Minibinder variants against the crossover junction endodeoxyribonuclease RuvC

An aspartate on a target loop stood out at this site, placing a negative charge beside a largely hydrophobic surface. The target was the crossover junction endodeoxyribonuclease RuvC from a Gammaproteobacteria bacterium, and the binder was a helical minibinder of 91 residues. Nothing here was measured in an experiment; all structures and binding effects were computational predictions.

Target sequence: MHNVGRLCIVTVVLGIDPGSRSTGYGIVDYSISHLKYVSSGAIQTTGSDFFLRLKDIYEGIDLVLSEITADECAVEGVFVAENPNTALKLGQARGAALAAVLAHNLPVYEHATRRVKKTVVGTGSATKDQVGYMVKQTLQIEGKLSVDAADALAVAICHARSFPLRDNSFNPSGATRDFLRR

Starting binder sequence: SEVARLIARKGREAAELTRRGASYRELARAAEELYEVVKKQPTEDAAIQAFFDFLDTFLRGTGGASESNLREMRRLLRQTVRRLEEFFAAQ

Folding the sequences together gives this model.
Amino acid sequence: MHNVGRLCIVTVVLGIDPGSRSTGYGIVDYSISHLKYVSSGAIQTTGSDFFLRLKDIYEGIDLVLSEITADECAVEGVFVAENPNTALKLGQARGAALAAVLAHNLPVYEHATRRVKKTVVGTGSATKDQVGYMVKQTLQIEGKLSVDAADALAVAICHARSFPLRDNSFNPSGATRDFLRR
Amino acid sequence: SEVARLIARKGREAAELTRRGASYRELARAAEELYEVVKKQPTEDAAIQAFFDFLDTFLRGTGGASESNLREMRRLLRQTVRRLEEFFAAQ
């Protein structure tokens, strides 16, 4: 019987897809042999006051993390190629979401957009429809899934599949290996 | 050896911090100190061995720690593993 076998046997990751009007979130739990849907949704912000929309994003993520104990957060890396004003607002929305995550003392991990698409779909140039389809298949989701929630779940799936751990360098106890990898 | 004794001491100290529900800043400092010691090992294999020696000592000393305290330290130690991987990939 493992000394820590009855502790956290899975890792819970919150994926976030920031947006100033709609911020998606997706939660999965995972281990070496396991990947399971937990929750997803979107924080809708409708006010004309941009600063109050940042507050809504923060409070929405804070509420999610108050209801579900997460261990890690994953976001896409910033890719800015076009409109500077849109890029700035997206960055501020991202900052508001991540500030809520950091207030819960969770580590934040970035994943490049091409890697998220490649991991989930098999190609770095996947369309949003392809991402949504593969997210639903991977997590066995029946029913509608918003684009924002699907994108957030996609980054969470990418994160779950990329945790680095070397287990062939020596023969540690099963408990030490299980503690980190479960 | 001197490194082995240091690693064992850090494992016991981290276990005590975790048992008593030390602040996040104290736990994060312990993880950072571990990272600094382990990354200085002569090879990646030696670093991985030192990290798992720490973890073995840590886990032996966490009897009575709450699940939430163990979970918080686990988050920091998983982050430390990723930082070590990135460090050695850049070598």

The starting binder met the target mainly through helices 3 and 4. On helix 3, Phe52, Leu55, Phe58 and Leu59 covered a patch around target Thr176, Phe179 and Leu180. Helix 4 presented a row of arginines, some paired with target Asp71 and Glu72. Each trial was built on, and compared with, the best design so far, called the template.

Trial 1 combined p.Arg71Thr and p.Arg75Lys on helix 4. Both arginines had formed salt bridges with target Asp71, and Arg75 had also hydrogen-bonded to the backbone of target Ala70 and lain against Leu106 and Pro107. The resulting design was predicted to bind more loosely than the template. It could not be placed reliably on the target, so its contacts were unknown. Weaker pairing with the aspartate was a plausible cause, but neither mutation could be blamed individually, and both were dropped.

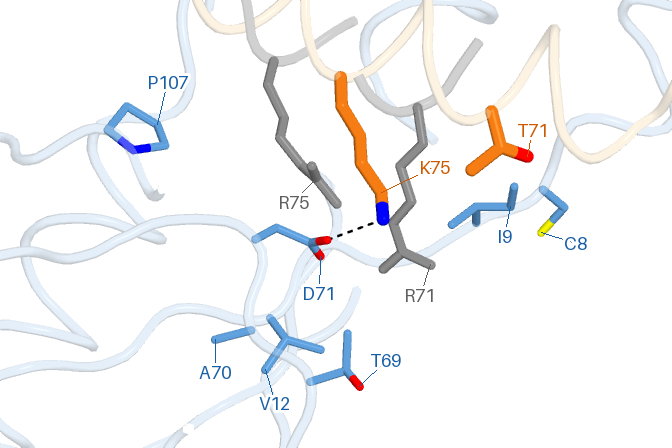
Binder p.Arg71Thr and p.Arg75Lys, with old side chains in gray, new ones in orange, and target residues including Thr69, Ala70, Asp71 and Pro107 in blue. The close-ups each come from a single predicted structure, whose polar contacts are dashed; the description keeps to bonds found in a majority of the models.

Trial 2 made p.Arg78Lys on helix 4. The arginine had formed a salt bridge with target Glu72, hydrogen-bonded to Tyr30 and the Leu180 backbone, and rested on Phe163 and Leu180. Carrying the lysine, the binder was improved in predicted binding and became the template. Lys78 paired with target Asp71 instead, bonded to the backbones of Val10 and Arg182, and touched Ile9 and Leu180. The binder shifted as a whole: its Asp56 gained hydrogen bonds to target Ser173 and Thr176, while its Glu67 and Leu70 left target Leu7. Lysine's compact charged tip probably fitted between the aspartate and the backbone carbonyls better than a broad guanidinium could.

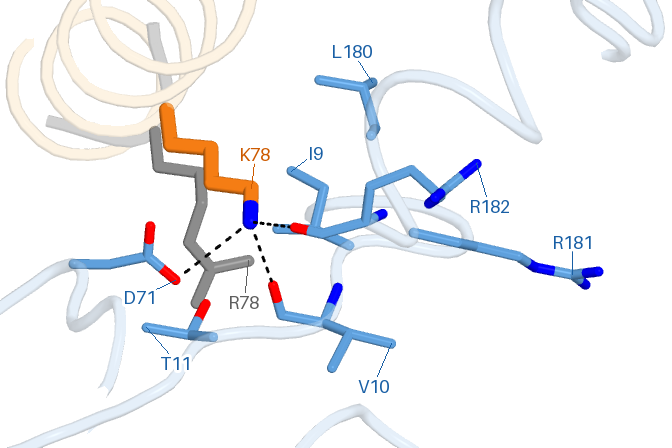
Binder p.Arg78Lys with target Ile9, Val10, Asp71, Leu180 and Arg182.

Trial 3 made p.Asp45Glu on helix 3, where the aspartate had leaned on target Phe170. The mutation appeared inconsequential for computed binding and was not kept. Glu45 only grazed the same ring. Lengthening an acidic side chain presumably offered little to an aromatic neighbour.

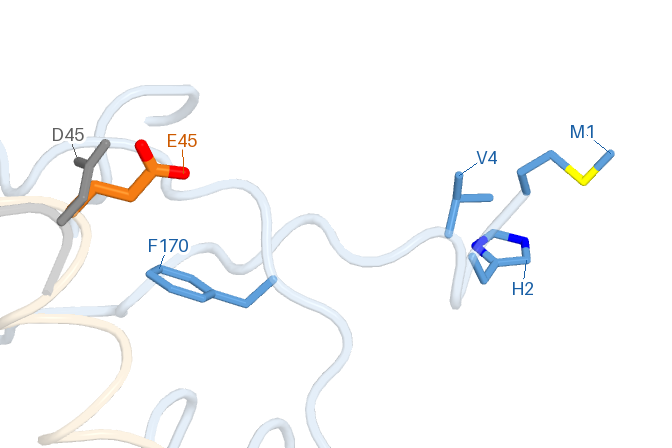
Binder p.Asp45Glu with target Met1, His2, Val4 and Phe170.

Trial 4 combined p.Ile48Tyr on helix 3 with p.Glu85Ala on helix 4. Ile48 had rested on target Phe170, and Glu85 had made only glancing contact with target Arg166. As I read the prediction, the pair was a large gain for binding, and both entered the template. Tyr48 reached target Leu165 as well as Phe170, and Ala85 settled against target Pro164 and Leu165. Binder Arg82 also gained a hydrogen bond to target Ser162, and binder Glu86 met Pro164. An aromatic ring and a small nonpolar side chain may both have suited this hydrophobic loop, although their shares of the gain could not be separated.

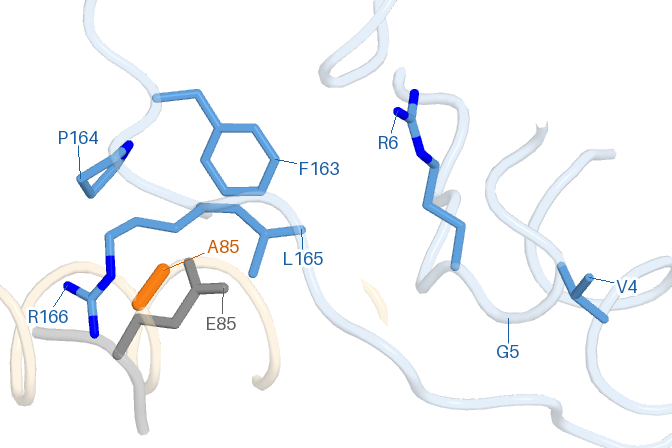
Binder p.Glu85Ala with target Phe163, Pro164, Leu165 and Arg166.

Trial 5 made p.Arg71Asp on helix 4, where the arginine by then lay against target Thr69. The result was modelled as a far looser binder than the template and was set aside. The new aspartate found no lasting partner. Binder Arg75 lost its bonds to the backbones of target Ala70 and His104, and binder Arg74 moved its backbone bond from target Arg182 to Phe179. Reversing the charge near the loop bearing the target's own Asp71 may have unsettled this part of the helix.

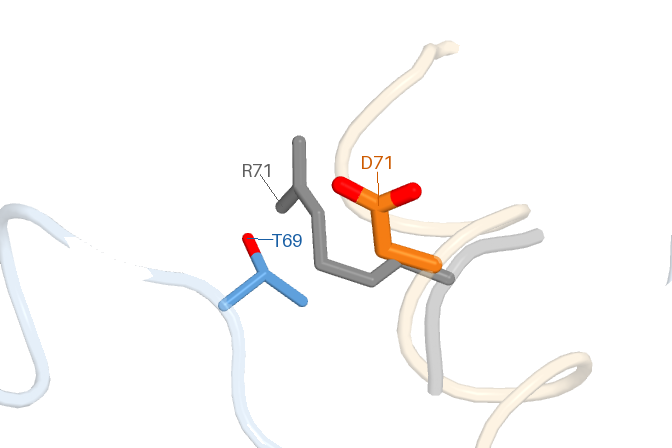
Binder p.Arg71Asp with target Thr69.

Trial 6 combined p.Lys78Trp and p.Val81Phe on helix 4. Lys78 had held its salt bridge to target Asp71 and its backbone bonds to Val10 and Arg182, and both binder residues had touched target Ile9. With these mutations, predicted binding was severely impaired relative to the template, which stayed as it was. No dependable binding arrangement emerged. The large rings may have crowded the site, and tryptophan could not replace the lysine's charge, but the effects were not tested apart.

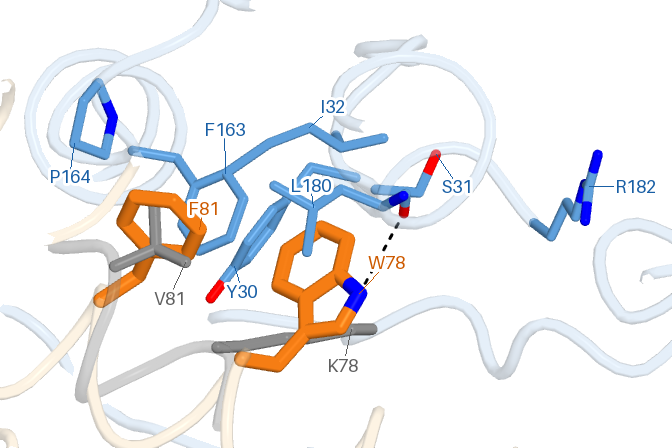
Binder p.Lys78Trp and p.Val81Phe with target Tyr30, Phe163, Pro164, Leu180 and Arg182.

Trial 7 made p.Asp56Leu on helix 3, where the aspartate had hydrogen-bonded to target Ser173. The mutation appeared beneficial to predicted binding and was carried forward. Leu56 gave up that bond and lay against target Thr176, while binder Gln49 gained contact with target Phe170 and binder Arg82 with target Pro164. Leucine probably extended the hydrophobic face of helix 3 and avoided the cost of partly burying a charge.

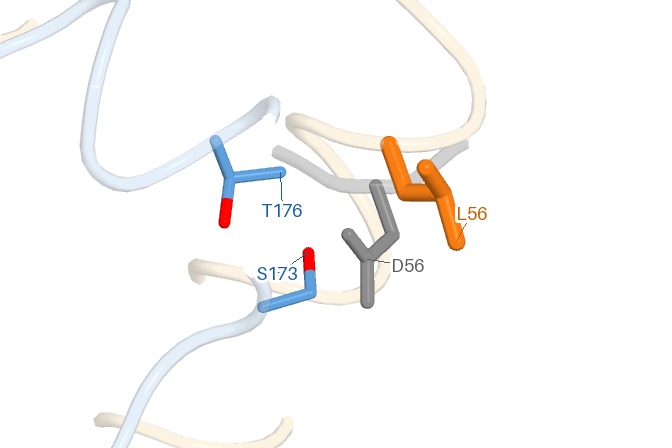
Binder p.Asp56Leu with target Ser173 and Thr176.

Trial 8 combined p.Leu56Asp on helix 3 with p.Glu86Met on helix 4. Leu56 had touched target Thr176, and Glu86 target Pro164. To my eye, the computed result was a large loss for binding, and neither mutation was kept. Asp56 merely brushed target Ser173 and Thr176, and Met86 made no consistent contact. Binder Tyr48, Lys78 and Arg82 lost contact with target Leu7, Ile9 and Pro164, respectively. Given the previous trial, removing the leucine likely explained part of the loss, and the methionine may have added to it.

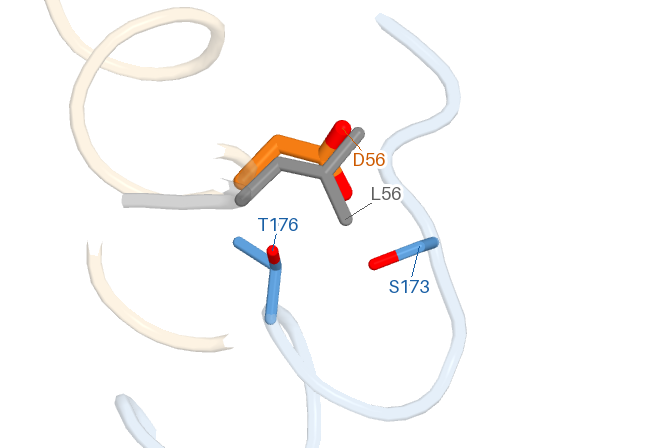
Binder p.Leu56Asp with target Ser173 and Thr176.

Trial 9 made p.Arg74Phe on helix 4. Arg74 had lain against target Phe179 and Arg182 and hydrogen-bonded to the latter's backbone, which brought like charges close together. This variant was predicted to bind far more loosely than the template and was dropped. Its position on the target was uncertain, so contacts could not explain the result. The backbone bond, which a phenyl ring cannot donate, may have been worth more than relief from the repulsion.

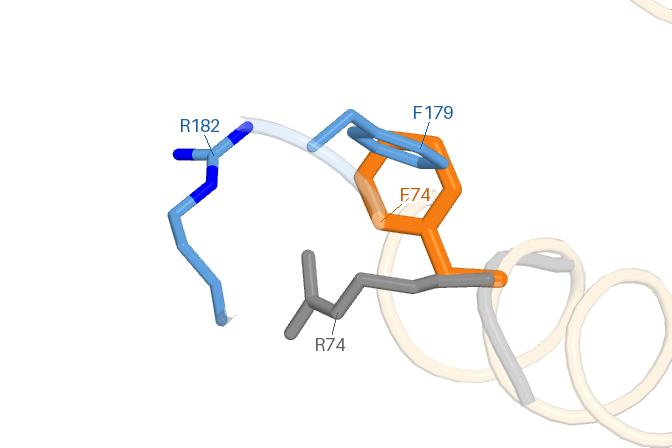
Binder p.Arg74Phe, overlaid on the template's pose, with target Phe179 and Arg182.

Trial 10 made p.Arg75Leu on helix 4. Arg75 had bonded to the backbones of target Ala70 and His104 while resting on Asp71 and Leu106. Carrying the leucine, the binder was greatly impaired in modelled binding, and the template stood. Leu75 touched only target Asp71, and the binder shifted. Binder Glu72 lost its hydrogen bond to target Asn105, Lys78 its bond to the target Arg182 backbone, and Arg82 its contact with target Pro164. The arginine had probably steadied the helix by bridging neighbouring target loops.

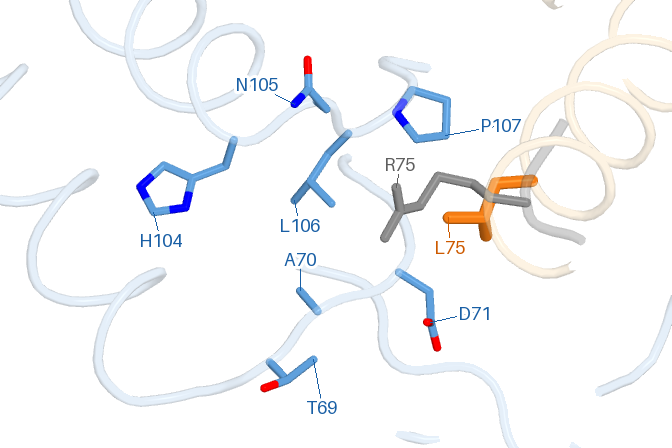
Binder p.Arg75Leu with target Ala70, Asp71, His104, Asn105 and Leu106.

Trial 11 combined p.Asp45Leu on helix 3 with p.Gln79Trp on helix 4. Asp45 had skimmed target Ser169 and Phe170, and Gln79 had sat against target Pro107. The pair appeared strongly detrimental to predicted binding and was not adopted. The modelled complex was too uncertain to yield contacts. Since position 45 was peripheral and had tolerated glutamate, the tryptophan's bulk was a reasonable suspect, but neither mutation was tried alone.

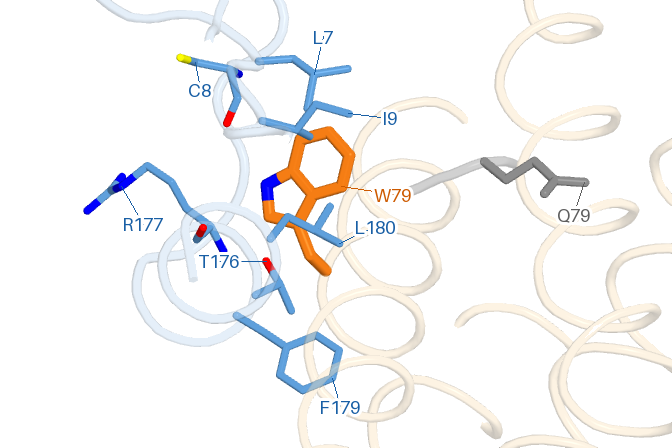
Binder p.Gln79Trp, overlaid on the template's pose, with target Leu7, Ile9, Thr176, Phe179 and Leu180.

Trial 12 made p.Arg74Trp, replacing the helix 4 arginine that lay on target Phe179 and bonded to the Arg182 backbone. As I saw it, this was a large predicted loss for binding, and the template was retained. The variant had no trustworthy placement on the target. Together with the phenylalanine result, this suggested that a rigid ring could not stand in for arginine's reach and charge, even a ring able to donate a hydrogen bond.

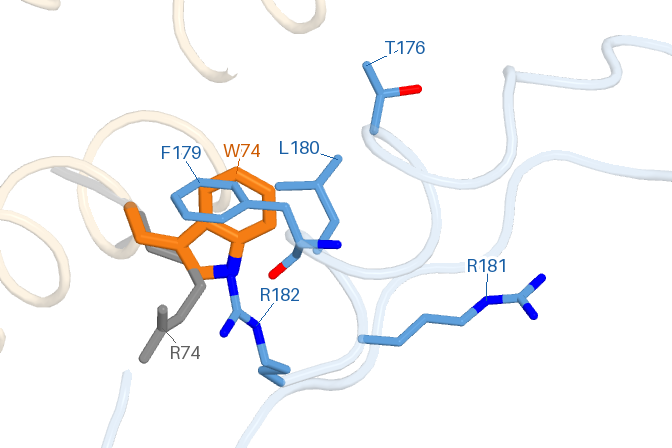
Binder p.Arg74Trp, overlaid on the template's pose, with target Thr176, Phe179, Leu180 and Arg182.

Trial 13 made p.Arg75Ser, replacing the helix 4 arginine that spanned the backbones of target Ala70 and His104. The resulting binder was computed to be far looser than the template and was discarded. Ser75 hydrogen-bonded to target Asp71, but binder Glu72 lost its bond to target Asn105, and binder Lys78 and Arg82 no longer nestled against target Asp71 and Pro164, respectively. Serine was polar but presumably too short to reach both loops.

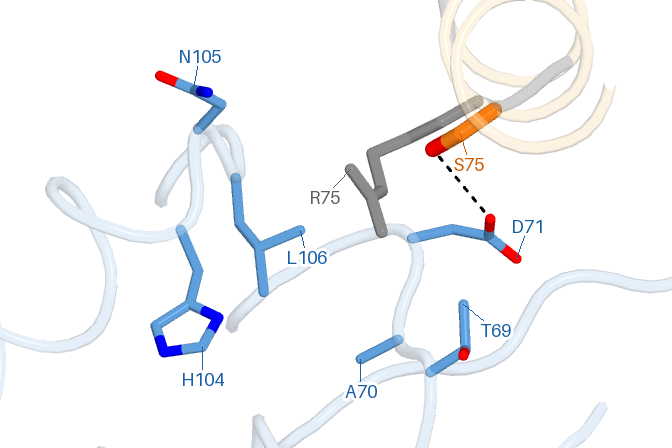
Binder p.Arg75Ser with target Ala70, Asp71, His104 and Asn105.

Trial 14 made p.Arg75Met at the same arginine, which besides its backbone bonds had lain along target Asp71 and Leu106. With methionine there, expected binding was heavily impaired, and the template again stood. No reliable pose was obtained. Taken with leucine and serine, the result suggested that a long, flexible side chain was not enough without a charged, hydrogen-bonding tip.

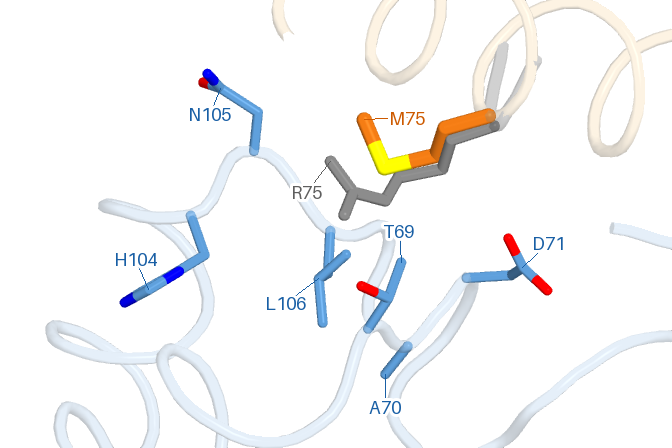
Binder p.Arg75Met with target Ala70, Asp71, His104 and Leu106.

Trial 15 made p.Leu55Gln on helix 3, where the leucine had sat among target Thr176, Phe179 and Leu180. The mutation appeared highly detrimental to computed binding and was not kept. Where the variant would sit remained unresolved. A polar amide in this hydrophobic patch would probably have had to shed water without finding adequate partners.

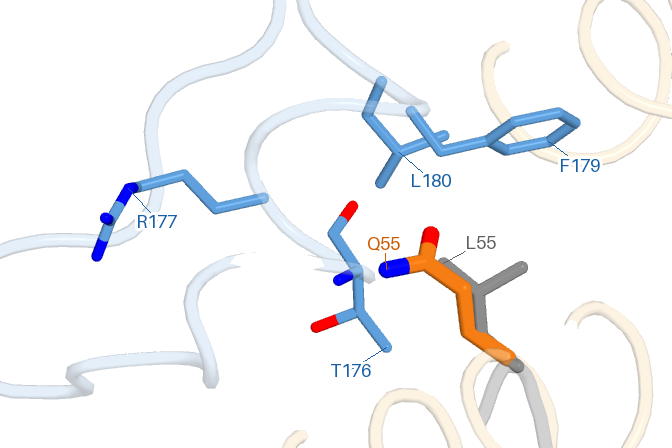
Binder p.Leu55Gln, overlaid on the template's pose, with target Thr176, Phe179 and Leu180.

The best design overall came from trial 7 and carried p.Ile48Tyr, p.Asp56Leu, p.Arg78Lys and p.Glu85Ala. It was predicted to bind far better than the start, and its interface was modelled with confidence.

Final binder sequence: SEVARLIARKGREAAELTRRGASYRELARAAEELYEVVKKQPTEDAAYQAFFDFLLTFLRGTGGASESNLREMRRLLKQTVRRLAEFFAAQ

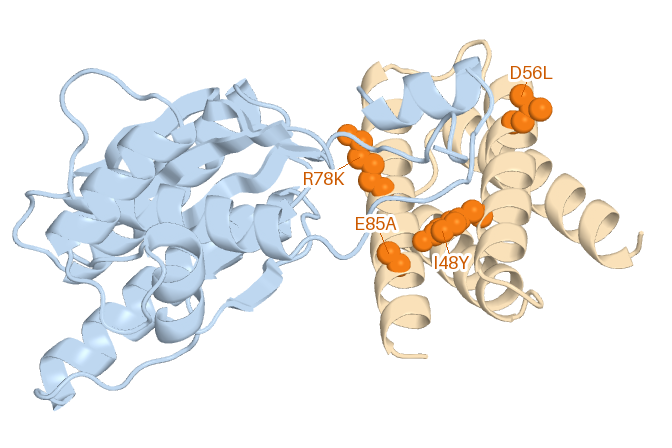
The whole final complex, with the target in pale blue, the binder in pale orange and side chains that differ from the start as orange spheres.

On helix 3, the predictions favored a hydrophobic face, with binder Phe52, Leu55, Leu56, Phe58 and Leu59 covering the patch of target Thr176, Phe179 and Leu180. Of these, only positions 55 and 56 were varied. Binder Tyr48 and Ala85 were favored as a pair, with the tyrosine ending up on target Leu7 and the alanine on target Pro164 and Leu165.

On helix 4, the predictions favored long, positive side chains able to reach target backbone: Arg74 for target Arg182, Arg75 for target Ala70 and His104, and lysine rather than arginine at 78 for target Val10, Arg182 and the charge of Asp71. They disfavored aspartate at binder positions 56 and 71, glutamine at 55, aromatic rings at 74 and uncharged replacements at 75. Large rings at 78, 79 and 81 also fared poorly, although each was seen only alongside another mutation.